Side-chain preferences of a minibinder against an RNA 2',3'-cyclic phosphodiesterase

The surface covered by this 65-residue minibinder spans several strands, a helix and the adjoining loops of an alphaproteobacterial RNA 2',3'-cyclic phosphodiesterase. All structures and binding changes described here are computed predictions, not experimental observations.

Target sequence: MRLFAAIAPPDKLRDRLVALQAGLPSGRLTAWENLHLSLAFFGELDGARAEDLHAALGGVRAPEFDLTFDGVGAFGGARPRLLYAGVGASPALFHLHDRVAQAARDAGVAMPAERYAPHVTLKRLKPGEMPAGRVARWLAGGAGFFAGPVPVRDFRLYRSTLGRVAPVYDEVARYGLAAPAGRR

Starting binder sequence: QEMSEEERQLYRRYNNAKNILKFAEELLRAGGKESEEDRREIIEAIRQLRAMLRAIEEELRRLRQ

A model of the two together, with the target as the first chain:
Amino acid sequence: MRLFAAIAPPDKLRDRLVALQAGLPSGRLTAWENLHLSLAFFGELDGARAEDLHAALGGVRAPEFDLTFDGVGAFGGARPRLLYAGVGASPALFHLHDRVAQAARDAGVAMPAERYAPHVTLKRLKPGEMPAGRVARWLAGGAGFFAGPVPVRDFRLYRSTLGRVAPVYDEVARYGLAAPAGRR
Amino acid sequence: QEMSEEERQLYRRYNNAKNILKFAEELLRAGGKESEEDRREIIEAIRQLRAMLRAIEEELRRLRQ
């Protein structure tokens, strides 16, 4: 099974993210229900490794925090392949990512040492689907995007399967974060 | 004195617009096969981003007075 850990956006943030997609061509748009902020990708795991991963993730201890989402971006350099909503700087998010990645390693999951680049994927691009000028204009239009603070109180484990037109993400587990002392 | 939430939001938007401007400028510099229409779209995005940066700079000056 293909597994990843993520933060689930609340419904109002999902609505705001979908509004950013309005200027984009149809096709390979991330559906409202599939919008997420990835923490870690675990790849294809068998059932025994997936159970070890679930147990290890259950041991993750990290505080609750707030996130902001700001601006838009593109990956792929001069040939953009992915358009995204940006995530505001968050040491707490990077800390949570580090804890989750270490828990996965402790469960025997191979985790690359690559740099974590927080983002919410809005669309994947086929080659030539959007000319560079159209991408630049869309980016300029989204440069002022801002949402938050959004409270992060848990993170989820998702199973990814192929659907007819898009991936299907099933939440298979949810892990609470530690509440601040003034909130029970 | 500590920055207000309004000032923090303006700095976030500024940095975002700067990053997108850098990306658009690199697209224009690296271009060689884009159509004239596509090149004009990149130039217009650059103009829009520069105007946004100037507007944010002005608002930050207003808040600091």

The binder's first helix runs past target Asp70 towards the loop bearing Ala78 and Pro80, while its second lies along the target helix that begins at Ala132. Each variant is compared with the parent sequence, the best design at that point.

Should Leu27Ala+Asp38Thr+Glu44Ala be adopted, the target is predicted to be held about equally tightly, so the parent stands. Binder Ala27 loses leucine's contact with target Ala78, Thr38 gives up a hydrogen bond to the target backbone at Gly133, and Ala44 still meets target Arg137. New contacts from binder Phe23 to target Ala78 and Ala136 may compensate.

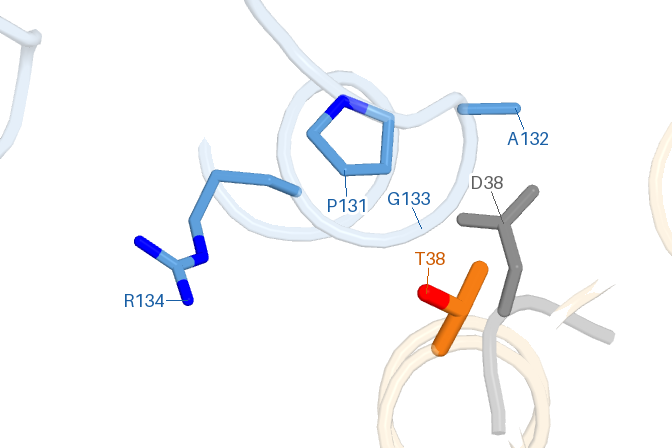
Asp38Thr beside target Pro131 and Gly133, with the old side chain gray, the new one orange and target residues blue. Each close-up shows one of several predicted models, with close polar atoms joined by dashes; the text counts only contacts that most of the models share.

Carrying Leu49Lys, the binder is expected to be far weaker than the parent sequence. The leucine, on the second helix, rests against target Ala140. The variant cannot be placed reliably, but the cost of burying a charge against a methyl group is a plausible cause.

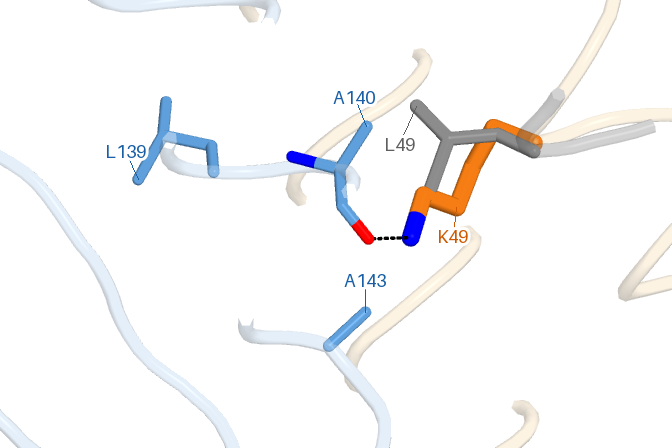
Leu49Lys near target Leu139, Ala140 and Ala143.

The modelled grip of the Asn16Thr variant tightens, and it becomes the parent sequence. On the first helix, asparagine touches target Gly71 and bonds to the backbone of target Ala143; threonine instead hydrogen-bonds to target Asp70. Its short, branched side chain may hold a hydroxyl in a good position for that carboxylate.

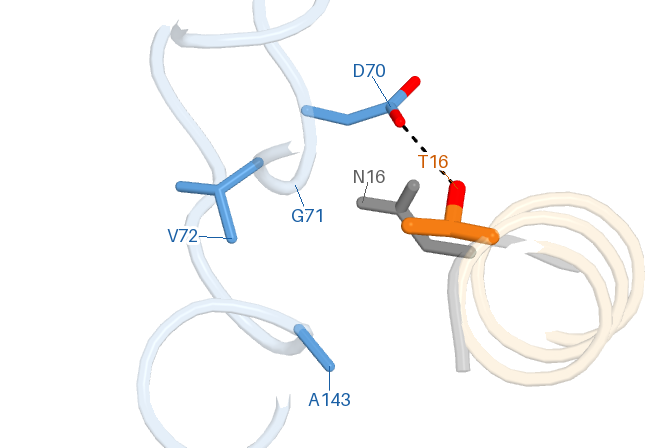
Asn16Thr among target Asp70, Gly71 and Ala143.

Against the target, Thr16Ala makes for a worse predicted binder, and threonine stays. Alanine touches target Asp70 but has no hydroxyl to offer it, suggesting that the hydrogen bond helps in this parent.

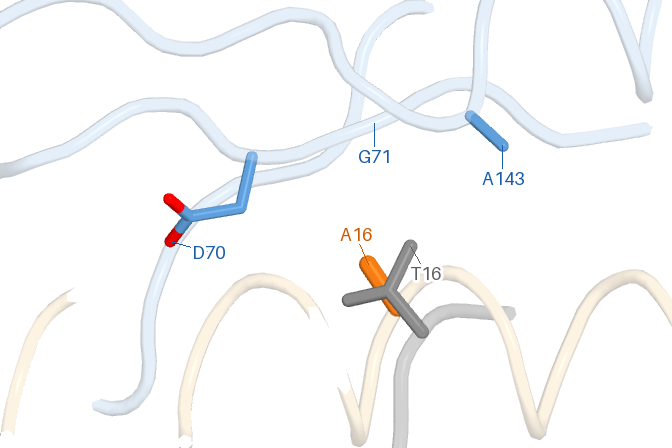
Thr16Ala beside target Asp70 and Gly71.

If the binder is edited by Asp38Lys, it is computed to bind far less strongly. The aspartate sits against target Pro131 and bonds to the Gly133 backbone, whereas lysine only grazes Pro131. Since the earlier threonine variant loses that bond without evident cost, charge is the likelier explanation: the amino-terminal end of a helix, here also carrying target Arg134, is a poor place for a cation.

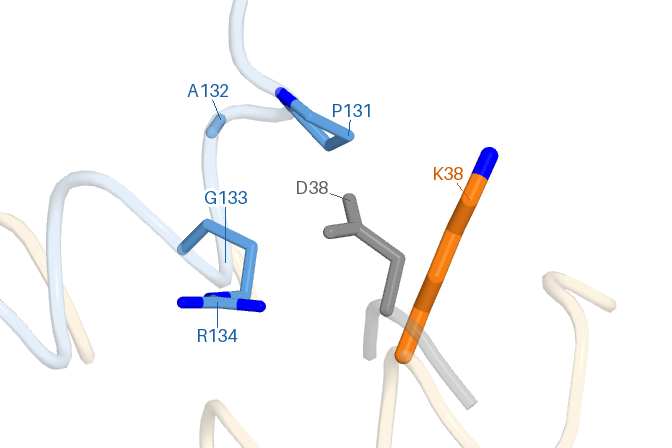
Asp38Lys near target Pro131, Gly133 and Arg134.

Should Ala45Lys be adopted, the target is expected to be held much more weakly. In the parent, this alanine fits against target Ala136 and Arg137, where the two proteins' helices meet. No dependable complex emerges for the variant; lysine is probably too long for the space and may repel the arginine.

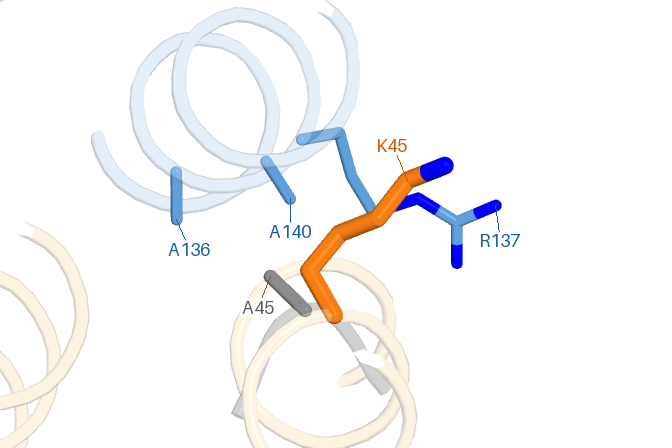
Ala45Lys, laid onto the parent's pose, beside target Ala136, Arg137 and Ala140.

Carrying Phe23Trp+Glu41Ser+Ala45Trp, the binder is predicted to be far weaker than its parent. Binder Phe23 normally nestles among target Ala74, Gly77, Pro80 and Leu139, while Glu41 and Ala45 lie against the target helix. The variant's placement is uncertain. Crowding by either tryptophan is plausible, particularly where it replaces alanine, but no swap can be singled out.

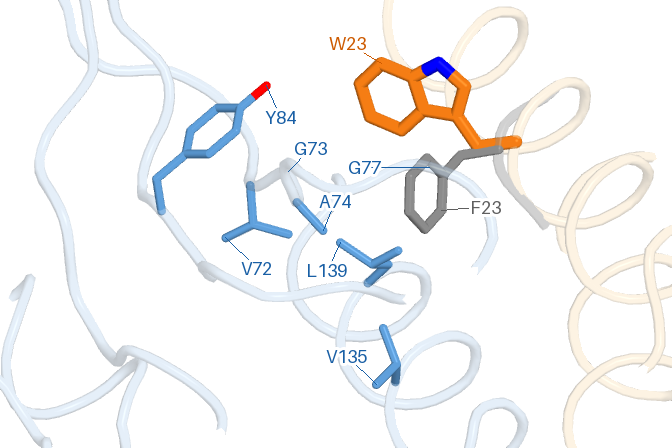
Phe23Trp, laid onto the parent's pose, among target Ala74, Gly77 and Leu139.

The computed grip of the Arg12Ile+Glu41Ala+Glu44Lys variant loosens sharply. Binder Ile12 still touches target Asp70 but loses arginine's salt bridge to it and its contact with target Phe146. On the second helix, Ala41 stays against target Gly133 and Arg137, while Lys44 loses contact. Removing two acids near that arginine and adding a base may contribute, as may leaving a nonpolar group against Asp70.

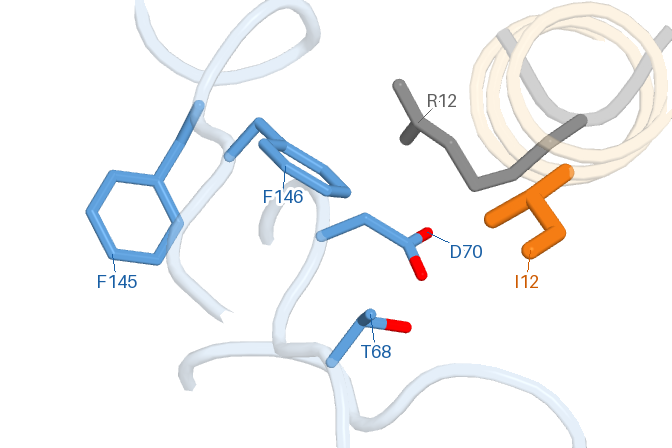
Arg12Ile near target Thr68, Asp70 and Phe146.

Against the target, Leu27Phe makes for a much worse binder in the prediction. The ring keeps leucine's contacts with target Ala78, Pro80, Ala132 and Ala136, and reaches Val135 and Leu139 as well. However, binder Phe23 loses target Gly77 and Pro80, and binder Ile42 loses Ala136. The larger residue seems to gain its contacts by unseating its neighbours.

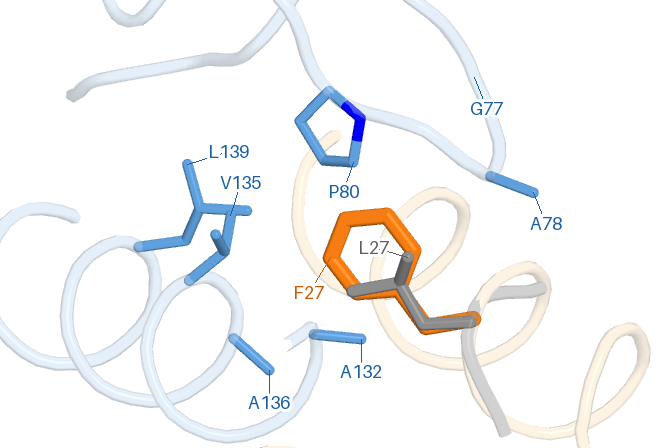
Leu27Phe among target Ala78, Pro80, Val135 and Leu139.

If the binder is edited by Gln9Leu+Leu27Phe+Asp38Tyr, it is expected to bind far less strongly. Binder Gln9 only brushes target Phe146 in the parent, while Asp38 bonds to the target helix. Without a reliable structure, contacts cannot explain the result, although Leu27Phe is damaging alone and tyrosine puts bulk in place of a small acid.

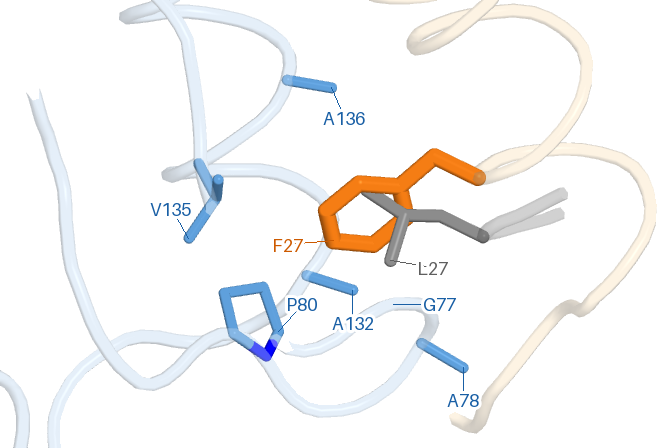
Leu27Phe in the triple variant, near target Ala78, Pro80 and Ala132.

Should Ile20Phe+Phe23Glu+Glu41Ser be adopted, the target is predicted to be held more weakly. Binder Phe20 retains isoleucine's contacts with target Val72, Leu139 and Ala143, and Ser41 remains against the target helix. Glu23, however, makes no lasting contact, and binder Thr16 loses its bond to target Asp70. Vacating the nonpolar site of the Phe23 ring is a likely cause, though it is not isolated.

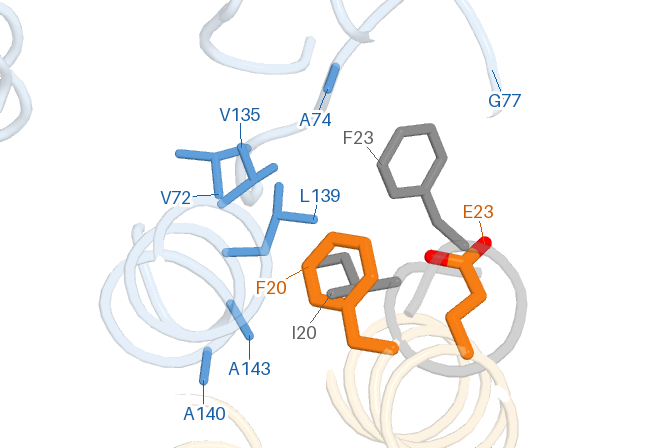
Ile20Phe and Phe23Glu near target Val72, Ala74, Leu139 and Ala143.

Carrying Arg12Gln+Asn19Arg+Ala24Leu, the binder is computed to be stronger than the parent sequence, and replaces it. Binder Gln12 exchanges the salt bridge for hydrogen bonds to target Thr68 and Asp70, and touches target Gly88. Two first-helix positions without stable contacts now join in: Arg19 hydrogen-bonds to target Tyr84 and the Val72 backbone, and Leu24 meets target Ala136. Longer side chains there appear to bridge gaps, but the gain belongs to the three swaps together.

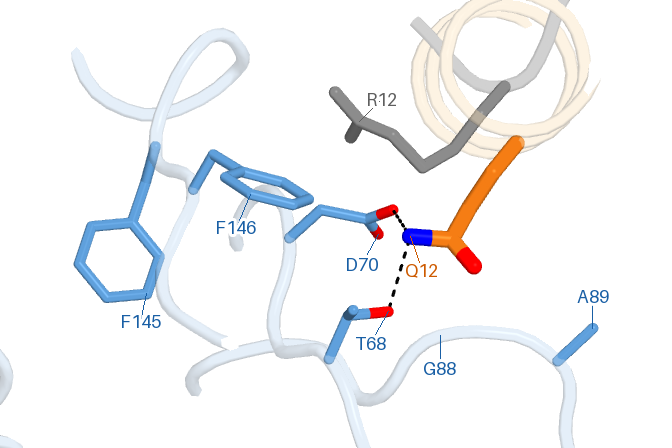
Arg12Gln beside target Thr68, Asp70 and Gly88.

The modelled grip of the Gln12Tyr+Arg19Trp+Asp38Asn variant loosens greatly. Binder Tyr12 merely skims target Asp70 and Ala89, and Trp19 finds no steady partner, so both positions lose their hydrogen bonds. Asn38 keeps the bond to target Gly133 but lacks the charge. The rigid rings probably cannot reproduce the reach of flexible polar side chains, though the lost charge may also matter.

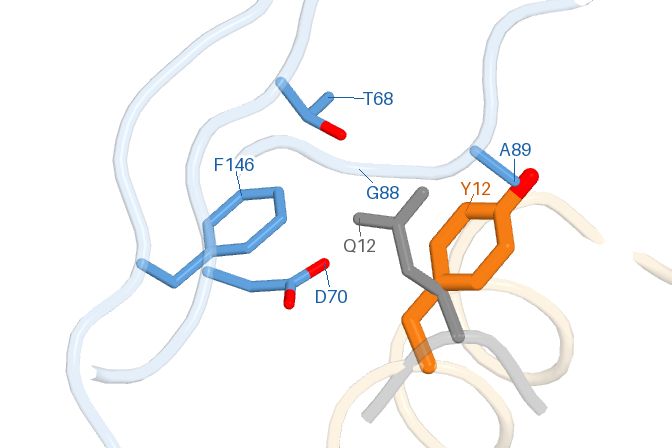
Gln12Tyr near target Thr68, Asp70 and Ala89.

Against the target, Thr16Ala+Leu49Val+Ile56Leu leaves predicted binding about unchanged, and the parent is retained. Binder Val49 preserves the nonpolar contact with target Ala140, and position 56 remains outside the interface. Binder Ala16 cannot bond to target Asp70, and Gln12 also lets go of it, but Arg19 gains a bond to its backbone. That support may explain why alanine is tolerated here and not in the earlier parent.

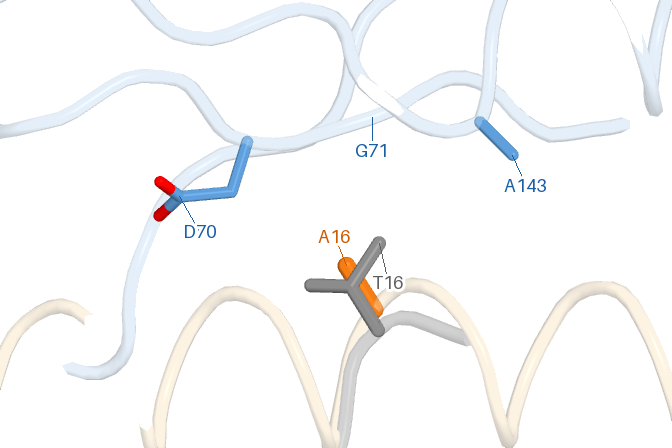
Thr16Ala in the triple variant, beside target Asp70, Gly71 and Ala143.

If the binder is edited by Gln9Arg+Arg13Met+Lys18Glu, it is expected to bind about as strongly, and the swaps are not kept. Binder Arg9 settles against target Phe146, which glutamine only brushes; Met13 loses a glancing contact with target Asp70; and position 18 engages nothing before or after. These first-helix positions appear peripheral.

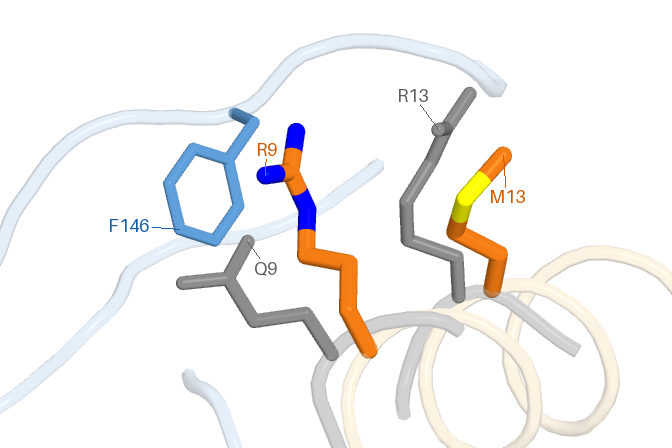
Gln9Arg and Arg13Met with target Phe146.

The best design overall carries Arg12Gln+Asn16Thr+Asn19Arg+Ala24Leu. It is predicted to bind far better than the starting binder, with a confidently modelled interface.

Final binder sequence: QEMSEEERQLYQRYNTAKRILKFLEELLRAGGKESEEDRREIIEAIRQLRAMLRAIEEELRRLRQ

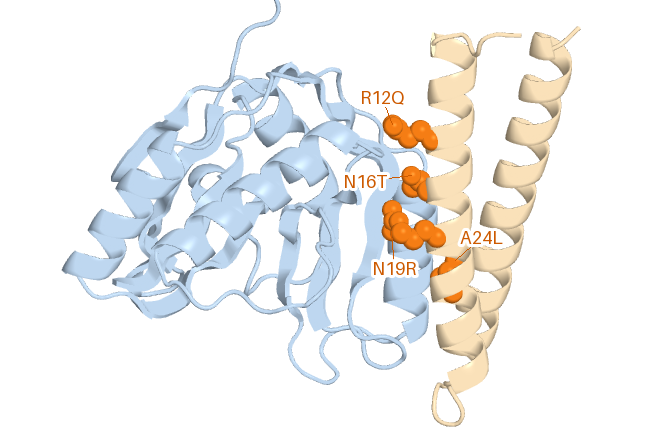
The final complex, with the target pale blue, the binder pale orange and side chains that differ from the start as orange spheres.

The predictions favor a binder that offers hydrogen bonds to the target's strands and closely fitted nonpolar groups to its alanine-rich helix and loop. The polar set is binder Gln12, Thr16 and Arg19, facing target Thr68, Asp70, Tyr84 and the Val72 backbone. The nonpolar set comprises Ile20, the Phe23 ring, leucines at 24 and 27, Ile42, a small Ala45, leucine or valine at 49, and Met52. Acids at binder positions 38 and 41 suit the start of the target helix and its Arg137, although Asp38 appears replaceable.

The clearest things to avoid are lysine at binder positions 38, 45 or 49 and phenylalanine at 27. Combined swaps also caution, less directly, against aromatics at 12 and 19, tryptophan at 23 and 45, a charge at 23, and removing both acids near target Arg137.